# Fitting a nanobody to an Ada domain-containing protein

A surface that mixes hydrocarbon with positive charge poses an awkward problem. A binder must cover the nonpolar side chains closely while leaving the neighbouring arginines access to water or a polar partner. Such a site, built from helices, loops and a short stretch of strand, was the subject here. It belonged to an Ada DNA repair metal-binding domain-containing protein, and the sequence used may represent only one domain.

Target sequence: MFNHLTAPTPPDFALRVLHRAGIPADRYDTYVSLPTAAGPLLVATGHGSVTAAVLRRGTPSLDAFETGHRDRTGRSAIRAVRPGIPGLTTAVRTGRARHLPVRLDTVSAVQADILTAVRAVPPGQLRPVGWILSETHRSGISGDDVRAALLHNPASVLIPTHRVTDDLGVPLDTECPGDAAELLRRDEGIDTAEALTLARDGTRFIGSDTTRIFCLPTCAHARRITGPHRVPFGDPADARTAGYRPCKVCRPIAA

Starting nanobody: EVQLVESGGGLVQPGGSLRLSCAASGFTFSESIMAWFRQAPGKEREGVSGIQISTGRTYYADSVKGRFTISSDNAKNTVYLQMNSLRPEDTAVYYCARFEIELEGGRRSLKHIYWGKGTLVTVSS

In silico complex, binder last:
């Protein structure tokens, strides 16, 4: 293939300068600013992967972002107009970023495994710490390890820490600054007031009395259950005793 | 410590000229690519012109070609932007920038971009 022989000159001035000065593109990252419900997201890419994502409101300046990126990754990031990987804009807009290649080599191996499990939480849904622990497939870790990983997320929004809750369904603190996590949840149709009501009532699962399947409350199947057929459960043993089985989609308990 | 100090901004009528200067210190000037960027109110910062100090090679945004000229005085560690035939659309804060180039494993790499504090250019009648 001859794409490198016919590739267009990069449109951004800084990239054009580096290109024509003979500095290879693989010697730096590029970043773009993309809109979110919590304001602009700065997304850096290099070698075909996301290397950082930081909400603009969480950094005092673009200069501070660029300096922090160099300090954390060892690579400079240059502002670009166009995303550095295909599908980035769509993933940020839809909240469906699981398929994006994301580098996690600047956090611990434990944190990388936990954040990988967090990436499995679909937009519009919440998952508790216990679900994240189970999905991490790693022995010897605890809820405190999950909580720590949520605070050290290098790819904000793209790794959806705002979708993670405690075991009662109350959202946890994340790397997101101020009210950013709540803005992201609201944009995805997550009703935090309902989540708090369920937590206060001790409801951890919702069952259907017609299918005898129980789900996490934000599972798409649980949302389809009409009001008279919704059965709340606090303890999965109570659901099992009543003849319910766990949903295979949201997997509300460990298999 | 890297310092970039811009000067020469001001108010000028359309069709007029200004010369911006950027005095640089705290680094090896000859190994740098120096550039001018600008930011108009409500817009993103955009590139204007650049110069690779070691070769004298120059670069221009399409919107300024033929009107702006970048040059350097390497003995004074200073970069200039001569701006002619100014238009109201050229109104912006102009920033000096340094692209720090470093050898990593024997290859030239971009290490960082440093920014000056900027100088305001207003083109208005």
């Amino acid at each position: 293939m001859f794409n490198h022989l016919t590739a267009p000159t990069p449109p951004d001035f800084a990239l054009r300068v580096l290109h024509r000065a003979g500095i290879p593109a693989d010697r730096y990252d590029t970043y773009v600013s993309l809109p979110t419900a919590a304001g602009p997201l700065l997304v850096a890419t290099g070698h075909g992967s996301v290397t950082a994502a930081v909400l603009r409101r969480g950094t005092p300046s673009l200069d501070a972002f660029e300096t922090g990126h160099r300090d954390r990754t060892g690579r400079s990031a240059i502002r670009a107009v166009r995303p550095g990987i295909p599908g980035l804009t769509t993933a940020v807009r839809t909240g469906r970023a699981r398929h994006l290649p994301v580098r996690l080599d600047t956090v611990s191996a434990v944190q990388a495994d936990i954040l990988t499990a967090v990436r499995a939480v679909p937009p519009g849904q919440l998952r508790p710490v216990g679900w994240i622990l189970s999905e991490t497939h790693r022995s010897g870790i605890s809820g405190d390890d999950v909580r720590a990983a949520l605070l050290h997320n290098p790819a904000s929004v793209l790794i959806p820490t705002h979708r993670v809750t405690d075991d009662l369904g109350v959202p946890l603190d994340t790397e997101c600054p101020g009210d950013a996590a709540e803005l992201l949840r609201r944009d995805e149709g997550i009703d935090t007031a309902e989540a708090l009501t369920l937590a206060r009532d001790g409801t951890r699962f919702i069952g259907s009395d017609t299918t005898r399947i129980f789900c996490l409350p934000t599972c798409a199947h649980a949302r389809r259950i009409t009001g008279p057929h919704r059965v709340p459960f606090g303890d999965p043993a109570d659901a099992r005793t009543a003849g319910y089985r766990p949903c295979k989609v949201c997997r509300p308990i460990a298999a | 410590e890297v310092q970039l100090v811009e000067s020469g901004g001001g108010l000028v009528q359309p069709g007029g000229s200004l010369r911006l200067s950027c005095a640089a210190s705290g680094f090896t000037f000859s190994e740098s690519i120096m550039a001018w960027f600008r930011q108009a109110p409500g817009k993103e910062r955009e590139g204007v012109s650049g110069i690779q100090i070691s070769t004298g090679r120059t670069y221009y945004a399409d919107s300024v070609k033929g009107r702006f000229t970048i040059s350097s005085d390497n003995a004074k560690n200073t970069v200039y932007l001569q701006m002619n035939s100014l238009r109201p659309e050229d109104t912006a804060v102009y920033y000096c920038a340094r692209f720090e180039i470093e050898l990593e494993g024997g290859r030239r790499s971009l290490k960082h971009i440093y920014w000056g504090k900027g100088t305001l250019v207003t083109v208005s009648s």

Every structure and every effect on binding described here was computed, not measured. Residues are numbered sequentially along each chain, without an antibody numbering scheme.

In the starting model, the nanobody's Ile33 (CDR1), Tyr59 (CDR2) and Phe99 (CDR3) lay against a target helix bearing Phe13, Ala14, Val17, Leu18 and Arg20. The long CDR3 also reached the target's Ile23, Arg27, Tyr28, Ser76 and Ile78, while framework Glu44 paired with target Arg79. Each mutant was made from the best design so far and compared with it. Swaps always refer to nanobody residues.

## Phe99→Asp

This mutant ranked far lower than the starting design. The CDR3 phenylalanine had rested on the target's Ala14 and Leu18, whereas aspartate only grazed Leu18. A short carboxylate covers little hydrocarbon and is costly to remove from water, which probably made it a poor partner for this nonpolar stretch of helix.

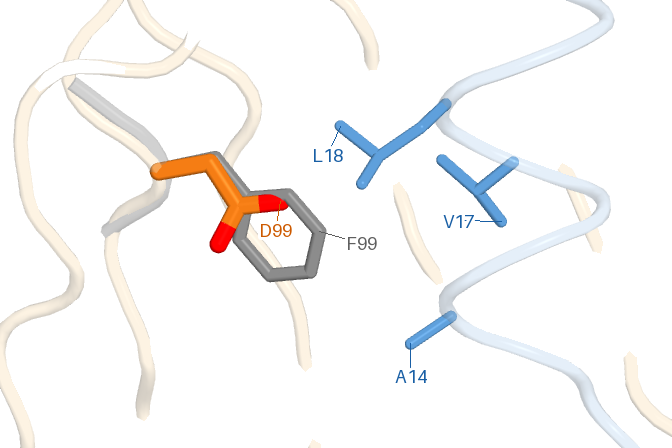
Phe99→Asp beside target Ala14, Val17 and Leu18, with the old side chain in gray, the new one in orange and target residues in blue. Throughout, dashed lines are the polar contacts of just the one model drawn; the discussion ignores those that don't recur across predictions.

## His112→Asp

Aspartate at this CDR3 position left the ranking essentially unchanged, and the starting design was retained. Histidine had touched target Thr67 and hydrogen-bonded through its backbone to Ser76. Aspartate gave up both and lay against Arg70 instead. Although the charges were complementary, no salt bridge appeared, and the new contact may simply have offset the losses.

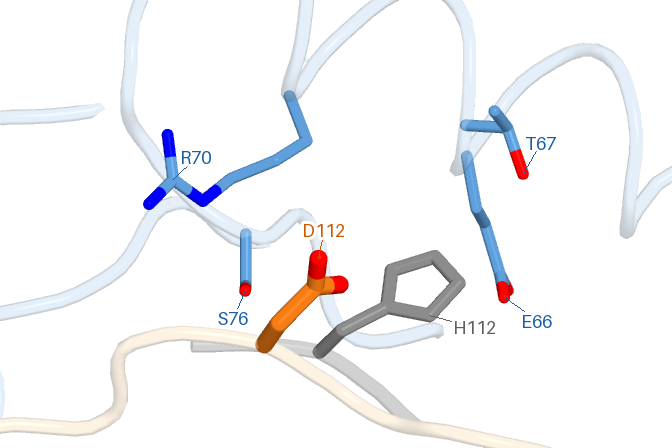
His112→Asp with target Glu66, Thr67, Arg70 and Ser76.

## Ser109→Val

The valine mutant scored above the starting design and became the best design so far. In CDR3, serine had both hydrogen-bonded to target Arg27 and leaned against it. Valine kept only the packing. Arginine has a hydrocarbon stem beneath its charged tip, and a small nonpolar neighbour may have been worth more here than a hydrogen bond that water could replace.

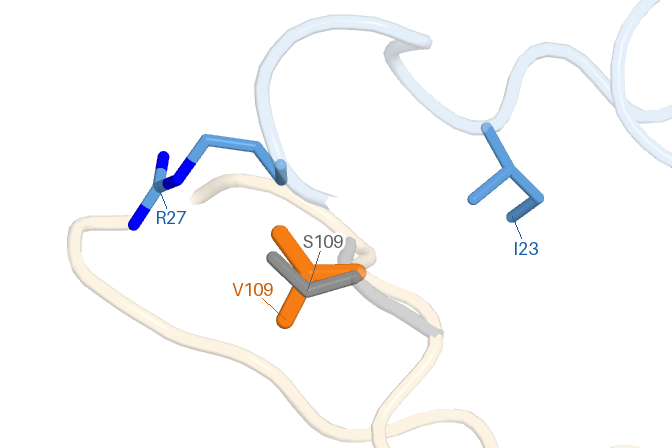
Ser109→Val near target Ile23 and Arg27.

## Arg57→Tyr and Tyr59→Trp

Together, these CDR2 swaps ranked lower than the best design so far. Arg57 had donated a hydrogen bond to the backbone of target Arg20, while tyrosine merely lay against that residue. Trp59 covered the same Phe13, Val17 and Arg20 as its predecessor. Farther away, nanobody Glu104 lost its salt bridge to Arg27, and Leu110 lost touch with Tyr28. The larger rings may have shifted the binder, but neither swap could be blamed individually.

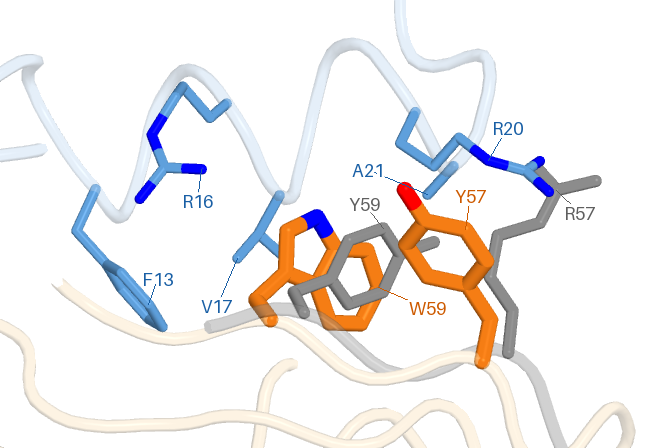
Tyr59→Trp and Arg57→Tyr with target Phe13, Arg16, Val17, Arg20 and Ala21.

## Ile33→Gln, Gln52→Thr, Phe99→Leu and Leu110→Thr

This mutant scored far below the best design so far, and no reliable bound arrangement was predicted. Gln52 had only brushed target Ala21, but Ile33 had covered Val17, Phe99 had covered Ala14 and Leu18, and Leu110 had nestled among Leu18, Tyr28, Ser76 and Ile78. Making these nonpolar residues smaller or more polar all at once plausibly removed too much of the hydrophobic interface.

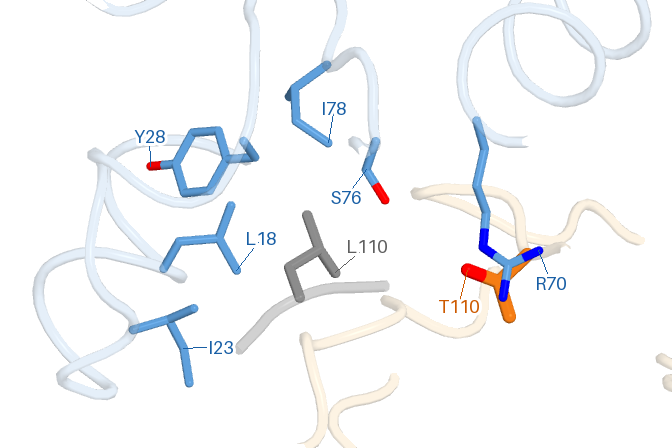
Leu110→Thr, with the mutant laid onto the earlier design's pose, among target Leu18, Ile23, Tyr28, Arg70, Ser76 and Ile78.

## Arg57→Lys, Ile101→Val, Val109→Ser and Leu110→Phe

The combination scored about level with the best design so far and was not kept. Lys57 preserved the hydrogen bond to the backbone of target Arg20, Val101 still met Ile23, and Ser109 regained its bond to Arg27. Phe110 took over leucine's neighbours. Elsewhere, nanobody Ile33 moved from Val17 to Ile23, and Tyr59 left Phe13. Since serine had earlier ranked below valine, the other swaps may have compensated for its return.

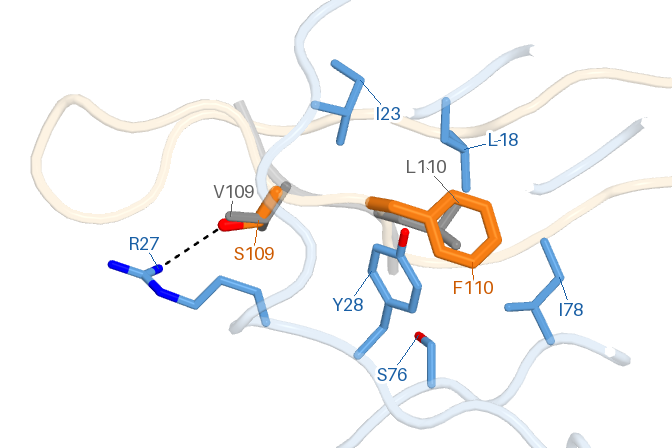
Leu110→Phe and Val109→Ser with target Leu18, Ile23, Arg27, Tyr28, Ser76 and Ile78.

## His112→Arg

On its own, this swap ranked lower. In the best design so far, histidine lay against target Thr67 and Arg70. Arginine kept the backbone hydrogen bond to Ser76 but neither side-chain contact, and nanobody Trp115 lost a hydrogen bond to Glu66. The lost packing may explain the decline in this setting.

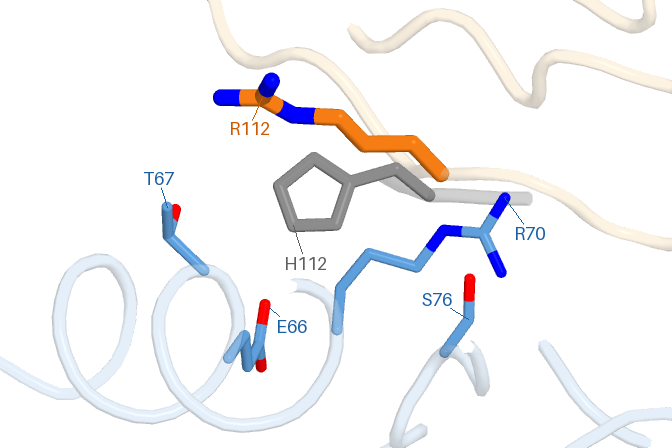
His112→Arg beside target Glu66, Thr67, Arg70 and Ser76.

## Arg108→Asp

The aspartate mutant fell far below the best design so far, in which this CDR3 arginine rested on target Ile23. Aspartate instead made a backbone hydrogen bond to Arg27. Nanobody Arg107 and Leu110 also gained contacts with Arg27, but Glu104 lost its salt bridge there, Ile33 slid from Val17 to Ala21, and Ile113 left Ile78. An acid might seem suited to an arginine-rich site, yet the long side chain had apparently helped seat the loop.

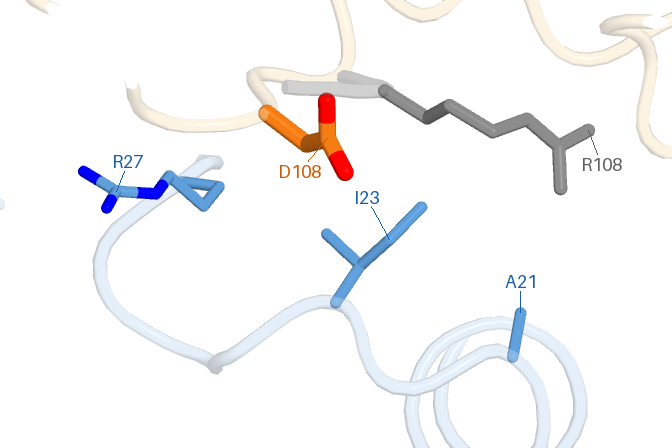
Arg108→Asp near target Ala21, Ile23 and Arg27.

## Gly50→Leu and Val109→Ile

These swaps ranked far lower, and the model could not place the nanobody with confidence. Gly50 in CDR2 had just grazed target Phe13, and Val109 had leaned on Arg27. Isoleucine adds only one carbon to valine, whereas leucine introduces a whole side chain where glycine had none. Crowding at position 50 was therefore plausible, though not tested separately.

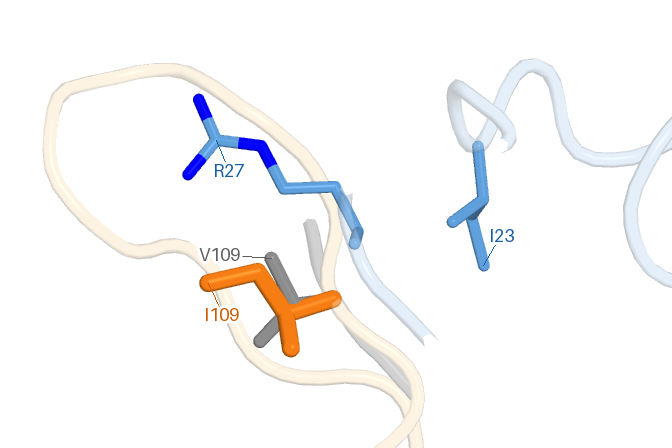
Val109→Ile with target Ile23 and Arg27.

## Gly50→Ser, Tyr59→Trp, Arg107→Gln and Arg108→Leu

The mutant scored far below the best design so far and yielded no dependable complex. Gly50 had made only glancing contact with the target, as had Arg107 near Pro24 and Arg27. Tyr59 had spanned Phe13, Val17 and Arg20, and Arg108 had covered Ile23. Positions 50, 59 and 108 had each been altered in an earlier lower-ranking mutant, so several causes were possible.

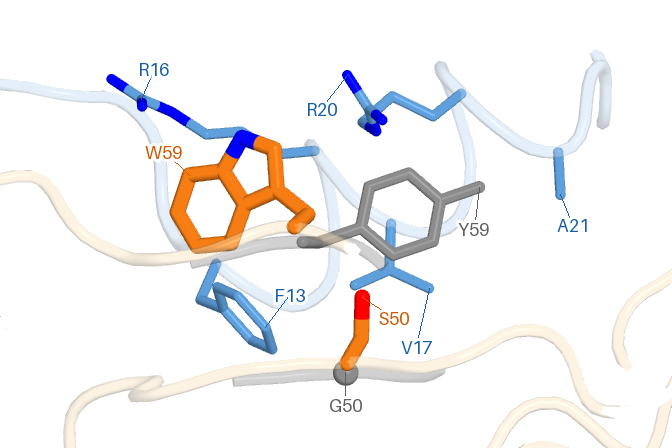
Tyr59→Trp and Gly50→Ser beside target Phe13, Arg16, Val17, Arg20 and Ala21.

## Glu100→Ala and Ile113→Phe

This CDR3 pair ranked higher and was carried forward alongside Val109. Neither glutamate nor alanine at position 100 touched the target consistently, while Phe113 lay on target Ile78, as isoleucine had. The broader ring may have covered that strand residue better, or removing the acid may have helped the loop settle. The contacts did not distinguish these explanations.

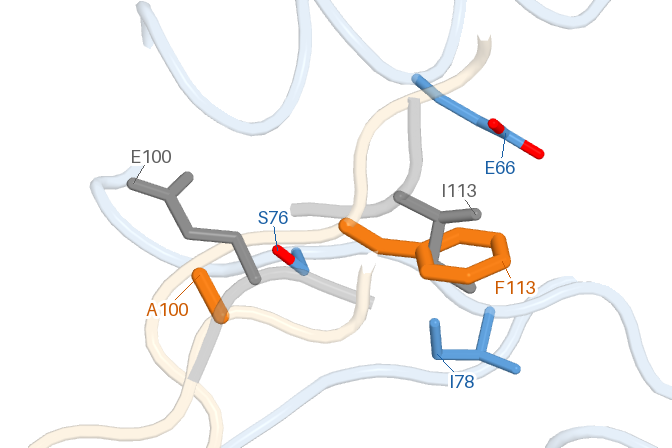
Ile113→Phe and Glu100→Ala with target Glu66, Ser76 and Ile78.

## Leu110→Phe and His112→Arg

The ranking barely moved, and the best design so far stood. Phe110 again met target Leu18, Tyr28, Ser76 and Ile78. His112 had by now been hydrogen-bonding to Arg70, and arginine kept the packing but replaced that bond with a close approach of like charges. Nanobody Glu44 gained packing on Leu62 and Arg79, and Tyr60 a backbone hydrogen bond to Arg16, while Ile33 and Trp115 lost contacts. Gains and losses appeared to cancel.

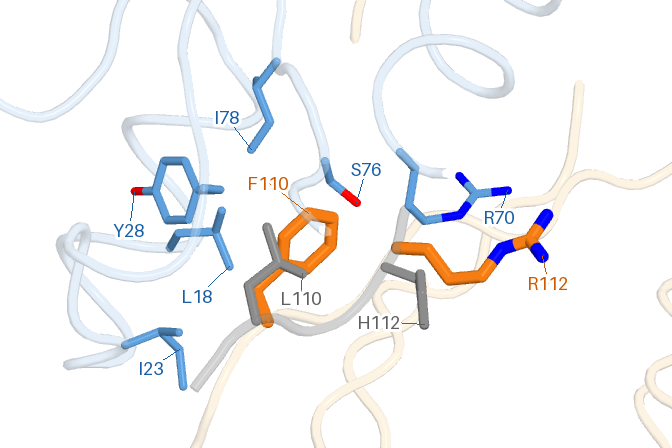
Leu110→Phe and His112→Arg among target Leu18, Ile23, Tyr28, Arg70, Ser76 and Ile78.

## Tyr59→Leu, Phe99→Tyr, Val109→Leu and Phe113→Met

This mutant scored below the best design so far. Leu59 retained tyrosine's partners and added target Arg16. Tyr99 stayed on Val17 and Leu18 but exchanged packing on Ala14 for a hydrogen bond to its backbone. Leu109 and Met113 still met Arg27 and Ile78, respectively. Nanobody Ile33 left Val17, while Phe37 and Thr58 gained contacts. With so much preserved, the contacts offered no clear reason for the decline.

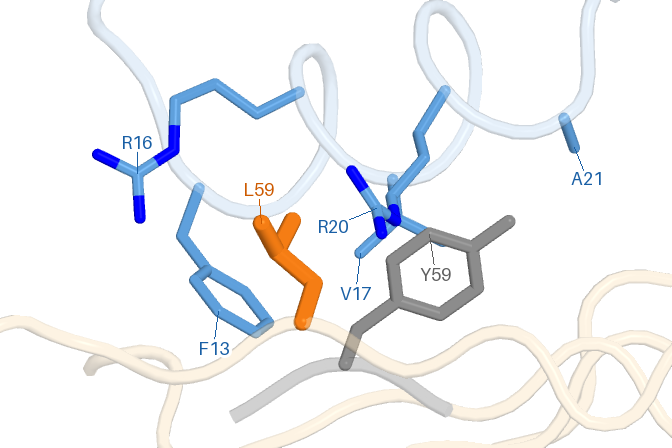
Tyr59→Leu with target Phe13, Arg16, Val17, Arg20 and Ala21.

## Gln52→Asp, Thr55→Asn, Leu110→Phe and His112→Arg

With these swaps the nanobody ranked higher, becoming the best design so far. Asp52 only brushed target Ala21, as glutamine had, and position 55 made no lasting contact before or after. Phe110 kept Leu18, Tyr28 and Ile78 but not Ser76, and Arg112 again lay against Arg70 without histidine's hydrogen bond. Nanobody Arg45 gained a backbone hydrogen bond to Arg79, and Phe113 reached Ala14. Arg108 lost a hydrogen bond to Ala21, and Trp115 left Asp63 and Glu66.

The two CDR3 swaps alone had been neutral, so adding the CDR2 pair evidently tipped the balance. It may have acted through loop shape or overall charge, since neither residue gained a direct contact.

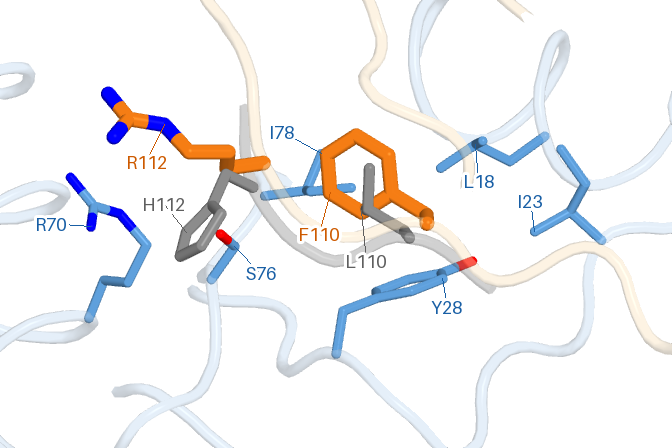
Leu110→Phe and His112→Arg with target Leu18, Ile23, Tyr28, Arg70, Ser76 and Ile78.

## Glu104→Arg and Arg108→Ser

The pair ranked far lower, with no trustworthy placement on the target. Glu104 in CDR3 had formed a salt bridge with target Arg27, and Arg108 had rested on Ile23. One swap reversed a complementary charge and the other removed a long hydrocarbon stem. Either could have unseated the loop.

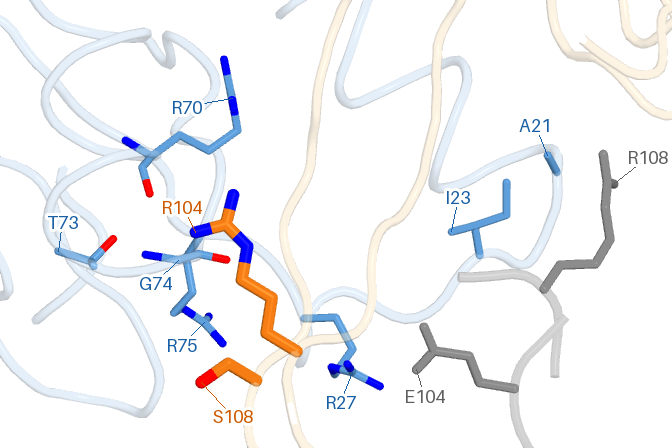
Arg108→Ser and Glu104→Arg, with the mutant laid onto the earlier design's pose, near target Ala21, Ile23, Arg27 and Arg70.

## Ile33→Met, Tyr59→His, Arg107→Thr and Arg112→Ile

This combination scored far below the best design so far and left the binding geometry uncertain. Ile33 and Tyr59 had shared target Val17, Arg107 had formed a salt bridge with Asp26, and Arg112 had lain against Arg70. Removing the arginines should have eased repulsion from target Arg27 and Arg70, but any benefit may have been outweighed by losing the salt bridge or disturbing the helix contacts.

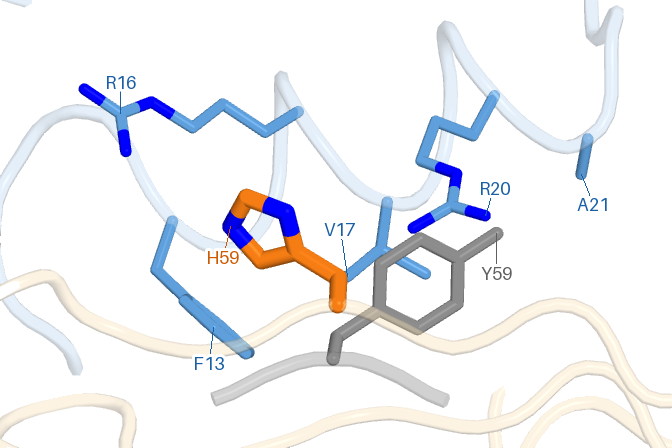
Tyr59→His beside target Phe13, Arg16, Val17, Arg20 and Ala21.

## Tyr59→Asp, Phe99→Trp, Arg108→Leu and Phe113→Trp

The mutant ranked far lower, and no convincing complex emerged. Aspartate replaced the ring spanning target Phe13, Val17 and Arg20, and leucine replaced the arginine on Ile23. Tryptophans enlarged Phe99, which had covered Ala14, Val17 and Leu18, and Phe113, which had bridged Ala14 and Ile78. Charge on a nonpolar surface and crowding were both possible causes.

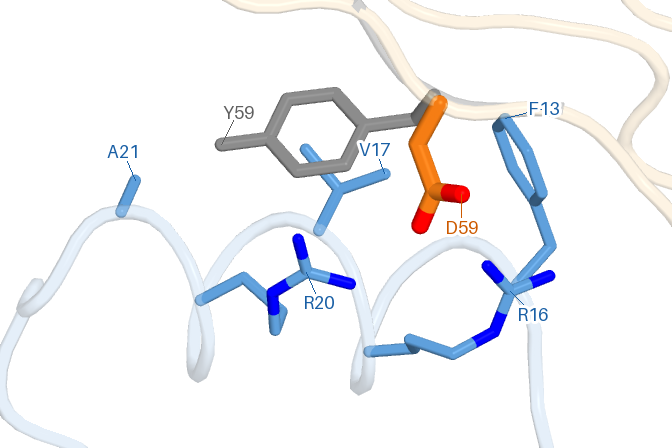
Tyr59→Asp, with the mutant laid onto the earlier design's pose, near target Phe13, Arg16, Val17, Arg20 and Ala21.

## What the target favored

The best design overall carried Gln52→Asp, Thr55→Asn, Glu100→Ala, Ser109→Val, Leu110→Phe, His112→Arg and Ile113→Phe. It ranked far higher than the starting nanobody, and its interface was predicted with confidence.

Final nanobody: EVQLVESGGGLVQPGGSLRLSCAASGFTFSESIMAWFRQAPGKEREGVSGIDISNGRTYYADSVKGRFTISSDNAKNTVYLQMNSLRPEDTAVYYCARFAIELEGGRRVFKRFYWGKGTLVTVSS

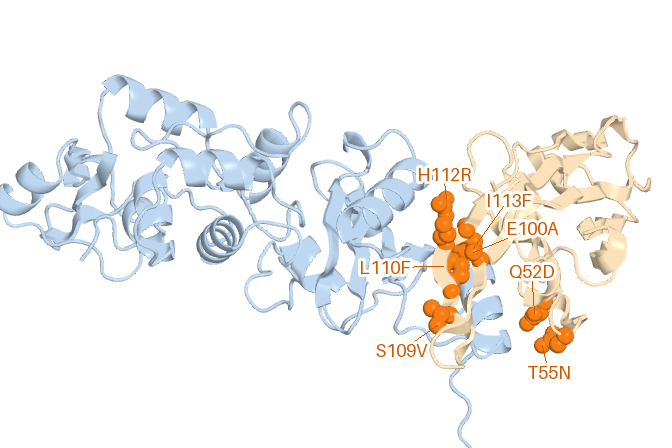
The whole final complex, with the target in pale blue, the nanobody in pale orange and side chains that differ from the start as orange spheres.

The predictions favored nonpolar cover for the target's Phe13, Ala14, Val17, Leu18, Tyr28 and Ile78. The nanobody supplied it with Ile33 and the rings of Phe37, Tyr59, Phe99, Phe110 and Phe113, although leucine also served at 110. Nearer the edge, the preferred design placed Ile101 and the long Arg108 on target Ile23, and a small hydrophobic valine at 109 against Arg27.

Polar partners surrounded this core. Nanobody Glu104 paired with target Arg27, Arg107 with Asp26, and framework Arg45 with Asp63, while a basic side chain at 57 reached the backbone of Arg20. Position 112 showed no simple charge preference.

The clearest things to avoid were aspartate at 99 or 108, each strongly disfavored on its own. Replacing Gly50 or Tyr59, or reversing the charge at 104, also accompanied lower rankings, though only in combination with other swaps. Despite the site's many arginines, the predictions favored keeping its hydrocarbon covered and placing charges where they had a specific partner.